Interviewer: The target is an HxlR family DNA-binding transcriptional regulator from Amycolatopsis.

Target sequence: MTPQYRALLQILANKWSAPIIAELEKGPKRFGELRHNLLGVNPKVLVQTLRRLEEFGLVERKIYPTVPLHVEYSLTELGHRSTEPLRAVLAWAENYVDRCRPSTASSASLRVPAGRQPARPCPCRARTRAPS

Starting nanobody, numbered sequentially along the chain: QVQLVESGGGLVQPGGSLRLSCVASGFTESDYYSNWFRQAPGKEREFVAGVRAYDDYTYYADSVKGRFTVSRDDAKNTVYLQMNSLKPEDTGVYYCKRLSENSSSPLWGQGTQVTVSS

Computed backbone of the complex, before any changes:
Amino acid sequence: MTPQYRALLQILANKWSAPIIAELEKGPKRFGELRHNLLGVNPKVLVQTLRRLEEFGLVERKIYPTVPLHVEYSLTELGHRSTEPLRAVLAWAENYVDRCRPSTASSASLRVPAGRQPARPCPCRARTRAPS
Amino acid sequence: QVQLVESGGGLVQPGGSLRLSCVASGFTESDYYSNWFRQAPGKEREFVAGVRAYDDYTYYADSVKGRFTVSRDDAKNTVYLQMNSLKPEDTGVYYCKRLSENSSSPLWGQGTQVTVSS
């Protein structure tokens, strides 16, 4: 079903979905633990993303009747299954960015020896290669 | 080289008990997460139970809660899964999985077979 696959891919493509899943792969965590480990996350965005992951069945929220109340997030079975494909996509994306990311604007071009080239050309689709 | 080896599987009757072991060799980090998974023939792998090493917090799938218990022995670098009141639906290959804060990829064992049948 194309609409179901699109909805799943859109949720997993959210900036914080994969990091949240990776944190919960390590076991259940409270909201504060997730916020602490996910540096730079806006708390409202974290709540919204967790709710969407829960609605899609990747994350579950458990409330333990203690004093004070203990609330935890954990992966569901579907959430656990998503970890390997997400890790593979992220690893590929990280390798792509590292190989294709332009150097800093300052003297970084001076650090590439004129007589040396990368082992292979970077296949960045946004770049054109013109002979000079 | 870090390796995880599961043992303790076997054939048992319904209602019986087994204790699985997951021995980690070469693993020196004290802050780790260790989870058990199982896979029945023709089915997808499913989460069973786990533990966070730094505070010994254990967590369980609903299907095993109250019947299975996770424990650790750091001197032996071993995590255990005590399985009581076993049911035929508990049949499968049991895998241990370990993550650390510093590792980008989990470690998996090769699995140990558990068969529950009359």

Designer: All the structures and outcomes here are computed predictions, untested by experiment.

Interviewer: If we make Y33F and R52K in the binder, does it hold the target any differently?

Designer: Yes, its predicted hold is far weaker. In the starting design, Y33 in CDR1 rests against target K26 and hydrogen-bonds to K29. R52 in CDR2 bonds to the backbone of target P28 and forms a salt bridge with E33. The variant has no reliable pose, and either change could be responsible.

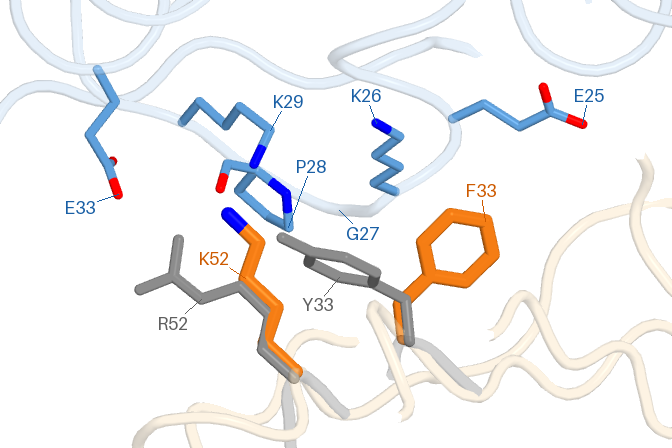
R52K and Y33F laid onto the earlier pose near target K26, P28, K29 and E33, with old side chains gray, new ones orange and target residues blue. In every panel, a dashed line is a polar contact in that particular model; the discussion ignores those that don't recur across predictions.

Interviewer: Does Y33F with L99G make a better binder than the starting design?

Designer: Yes, it is predicted to be better, and becomes the baseline. F33 gives up the bond to target K29 but lies against E25 and K26, whose side-chain stems suit a nonpolar ring. In CDR3, G99 loses leucine's contact with E25. Binder Y59 now touches target K26 and binder K97 pairs with E84, though binder E101 approaches the like-charged E23. Since F33 is tolerated here, R52K looks the likelier problem in the first round.

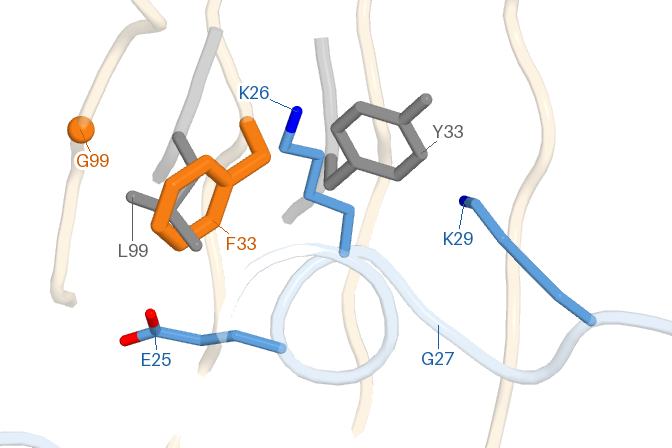
Y33F and L99G near target E25, K26 and K29.

Interviewer: Would E101D bind better or worse than the baseline?

Designer: Far worse, by prediction. E101 in CDR3 forms a salt bridge with target K26 while sitting near E23. Aspartate keeps the charge on a shorter arm, which may place it less favorably, but there is no dependable pose to confirm that.

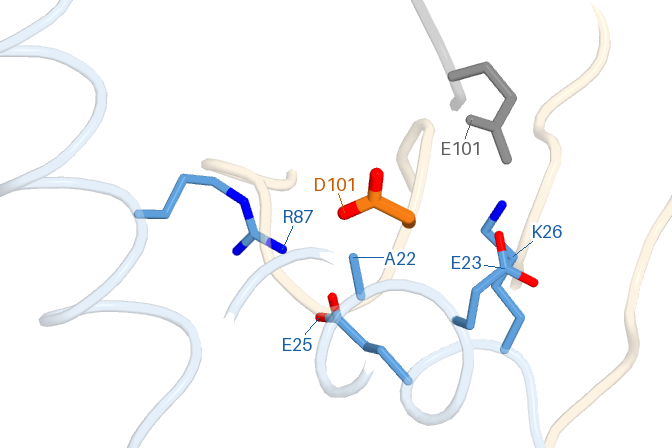
E101D laid onto the earlier pose near target E23, E25 and K26.

Interviewer: Would Y57F with Y59Q hurt the binder's grip?

Designer: Yes, the modelled grip weakens greatly. Both CDR2 tyrosines rest on target P28, and Y59 also covers K26 and G27 and bonds to the K26 backbone. The variant finds no convincing placement. Rings suit the exposed surface of a glycine-proline loop, so losing one at 59 may matter, though Y57F could contribute.

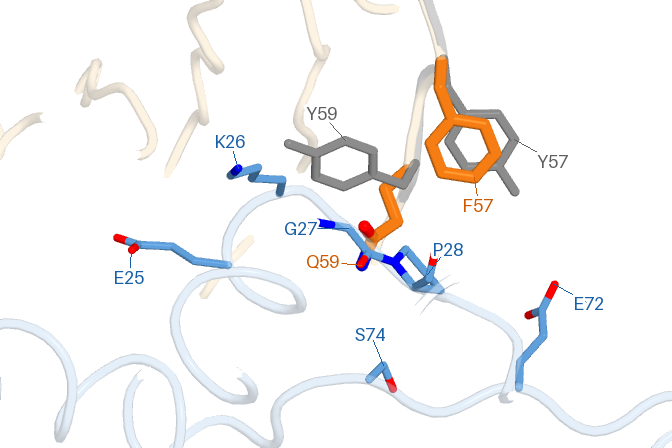
Y59Q and Y57F laid onto the earlier pose near target K26, G27, P28 and E72.

Interviewer: Does the hold change with R52K and Y57F together?

Designer: Yes, it is predicted to fall sharply, with no trustworthy pose. In this baseline, binder R52 bonds to the target's K26 backbone near the positive K29, and Y57 leans on P28. Lysine keeps the charge but lacks arginine's broad hydrogen-bonding tip, while phenylalanine lacks tyrosine's hydroxyl. Their effects can't be separated.

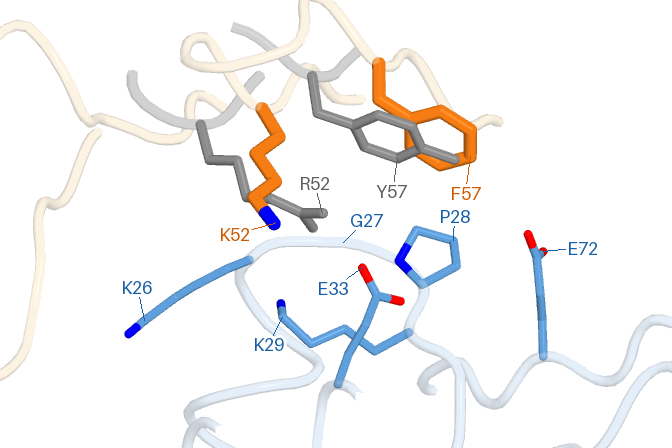
R52K and Y57F near target K26, P28, K29 and E33.

Interviewer: Is the version with R52Y and P106K a better binder than the baseline?

Designer: No, it is expected to be much poorer. Tyrosine replaces the arginine that bonds to the target's K26 backbone. In CDR3, lysine replaces a proline resting on target R87, potentially bringing positive charges together. Either could be costly, but the pose is too uncertain to say.

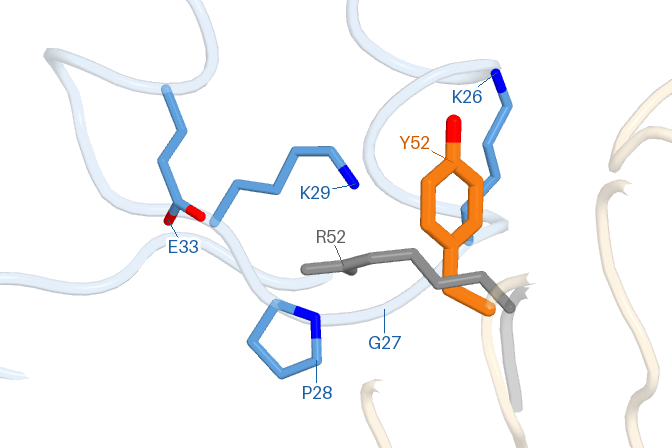
R52Y laid onto the earlier pose near target K26, P28, K29 and E33.

Interviewer: Would Y54D with D55G bind better or worse?

Designer: Better, in the prediction, so both carry forward. Neither CDR2 position makes lasting contact with the target, before or after. Elsewhere, binder Y32 meets target K26. Binder E101 trades its K26 salt bridge for a hydrogen bond through its backbone and escapes the like-charged E23. The benefit may come indirectly from loop shape, and neither change can claim it alone.

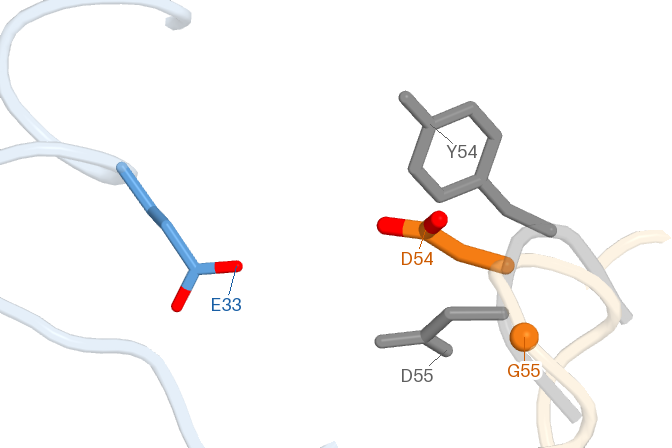
Y54D and D55G near target E33, with the old binder laid onto the new pose.

Interviewer: Would S30K hurt the grip?

Designer: No, the computed grip improves, making this the baseline. Position 30 in CDR1 has no sustained target contact with either side chain, so the effect seems indirect. Binder R52 leaves the target's K26 backbone and the like-charged K29, and now lies against G27. Binder Y57 gains packing on target E72 and binder K97 on E25, while Y32 loses K26. The contacts don't reveal why lysine causes this shift.

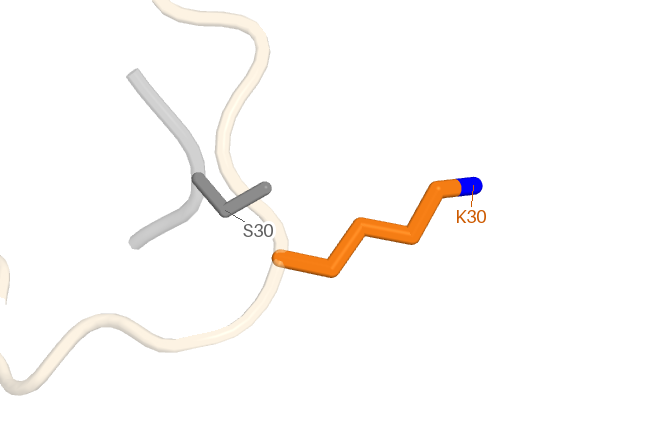
S30K with the old binder laid onto the new pose, and no target residue close enough to draw.

Interviewer: If we swap in F33G and R52P, is the hold any different?

Designer: Yes, the predicted hold is far poorer, and no pose is credible. Glycine removes the ring lying on target E25 and K26. Proline removes an arginine that here touches G27, bonds to the P28 backbone and pairs with E33. Both losses plausibly hurt, and both replacements could disturb the backbone.

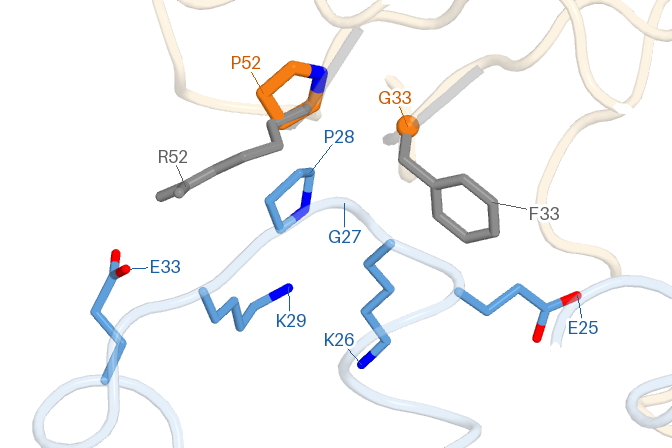
R52P and F33G laid onto the earlier pose near target E25, K26, P28 and E33.

Interviewer: Does Y57W with S104F give a better binder?

Designer: No, a much poorer one is predicted. Binder Y57 rests on target P28 and E72 and hydrogen-bonds to E72, on a strand. S104 in CDR3 only grazes target R87. Tryptophan may not reproduce that bond, and either larger ring could crowd the interface, but without a reliable pose this remains a guess.

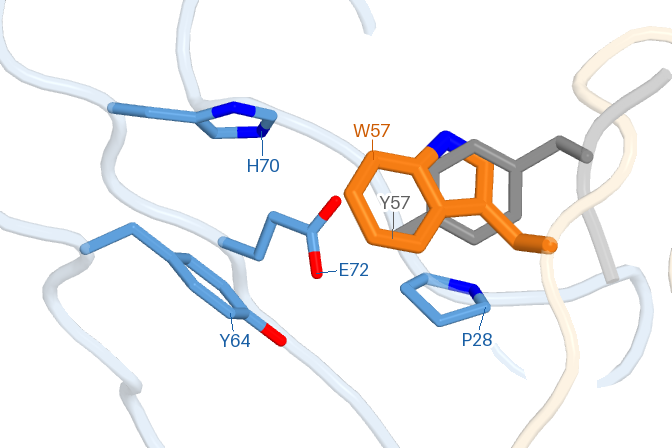
Y57W near target P28, Y64, H70 and E72.

Interviewer: Would going back with F33Y bind better or worse than the baseline?

Designer: Neither; predicted binding is about the same, and F33 stays. Both rings lie on target E25 and K26, and the hydroxyl doesn't regain its bond to K29. That hints that L99G drove the second round's gain, although the background has changed since.

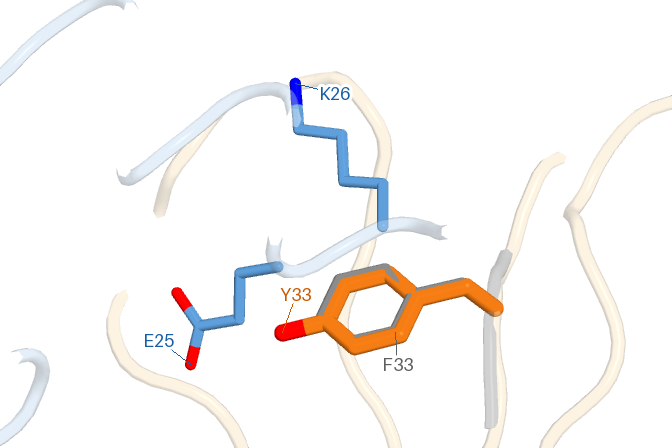
F33Y beside target E25 and K26.

Interviewer: Would Y57P hurt the grip?

Designer: Yes, it is expected to weaken binding. Proline loses tyrosine's packing on target P28 and E72, along with the hydrogen bond to E72. Binder R52 also slips off G27 and comes near the positive K29. Tyrosine therefore seems both to link the target's loop and strand and to help position R52.

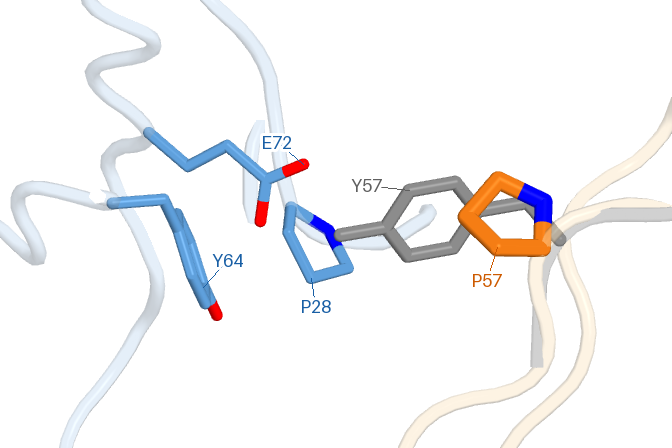
Y57P near target P28, Y64 and E72.

Interviewer: Do Y59R and K97R together alter the hold?

Designer: Yes, the modelled hold drops steeply, leaving no convincing pose. Binder Y59 covers target G27 and P28, while K97 in CDR3 lies along E25 and forms a salt bridge with it. Arginine may be a poor substitute for the ring at 59, or too bulky at 97 despite keeping the charge.

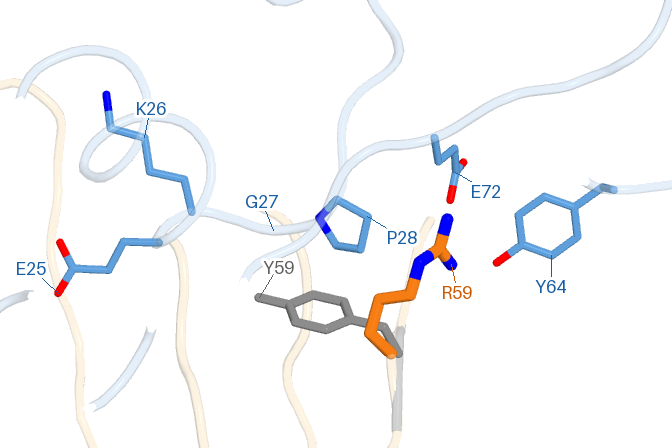
Y59R laid onto the earlier pose near target K26, G27 and P28.

Interviewer: Is Y59S with S105I a better binder than the baseline?

Designer: No, it is predicted to be far poorer, with no dependable placement. Serine is probably too small to cover target G27 and P28 as Y59 does. S105 in CDR3 merely brushes target R87, and isoleucine adds bulk there. Each replacement of Y59 has fared badly, which suggests the ring matters, but each came with another change.

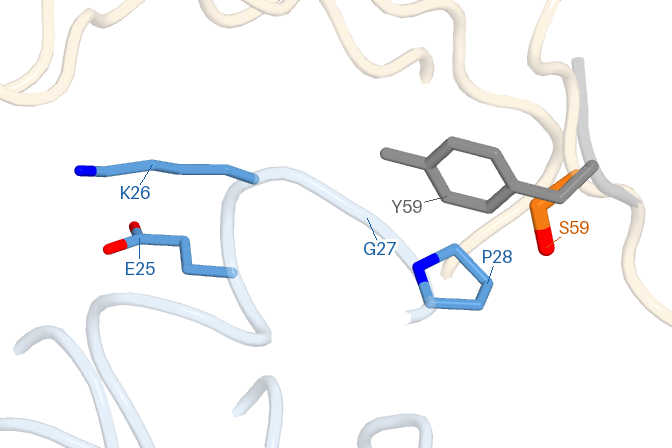
Y59S laid onto the earlier pose near target K26, G27 and P28.

Interviewer: Would R52Q bind better or worse?

Designer: Far worse, according to the prediction. Glutamine still touches target G27 and bonds to the P28 backbone, but loses the salt bridge with E33. Binder E101 gains packing on target K26, which doesn't compensate. This points to the charge pair as important. Both lysine variants also fared badly, alongside other changes, so arginine's reach and shape may count too.

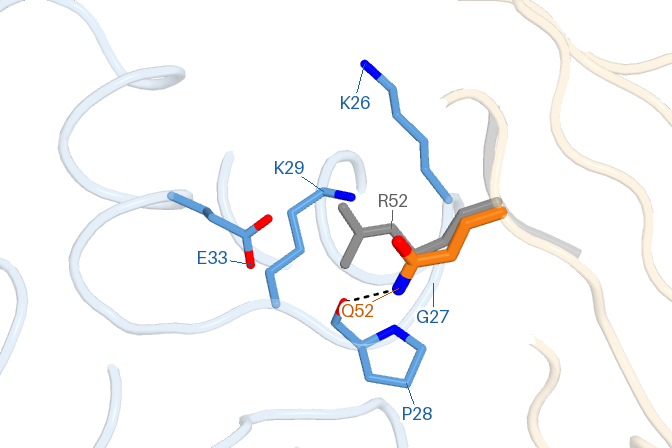
R52Q near target G27, P28, K29 and E33.

Interviewer: Which design comes out best overall?

Designer: The one carrying S30K, Y33F, Y54D, D55G and L99G. It is predicted to bind far better than the start, with a confidently modelled interface.

Final sequence: QVQLVESGGGLVQPGGSLRLSCVASGFTEKDYFSNWFRQAPGKEREFVAGVRADGDYTYYADSVKGRFTVSRDDAKNTVYLQMNSLKPEDTGVYYCKRGSENSSSPLWGQGTQVTVSS

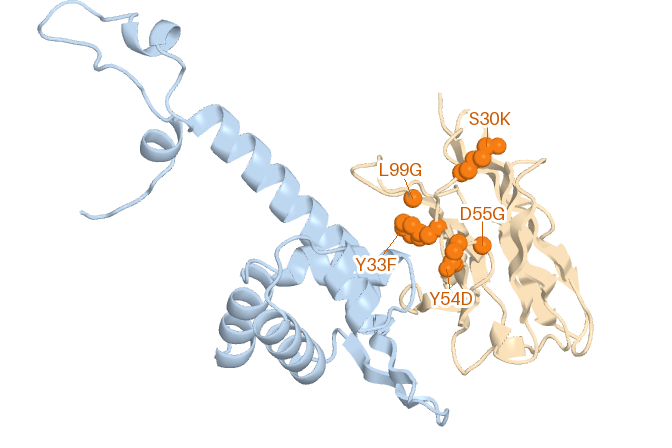
The final complex, with the target pale blue, the binder pale orange and side chains that differ from the start as orange spheres.

Interviewer: What does this target want from a binder?

Designer: The predictions favor a close fit around target E25 through P28, where a helix runs into a loop. That means a ring at binder position 33, phenylalanine or tyrosine, against E25 and K26, and tyrosines at 57 and 59 over the loop, with Y57 also bonding to E72. They favor arginine at 52 pairing with target E33 and glutamate at 101 near K26. Binder K97 pairs with E25, and N35 bonds to its backbone.

A second target helix meets mostly framework: binder F37 and F47 on H80, E44 on R81 and W108 bonding to E84, with P106 from CDR3 on R87. Those framework positions are never varied, so their preferences are unknown.

The predictions argue against neutralizing R52, shortening E101 or removing the Y57 ring, and less directly against replacing Y59 or adding bulk at 104 to 106. The predicted gains come with changes at 30, 54, 55 and 99, which end up without steady target contact and may help by letting the contacting residues settle better.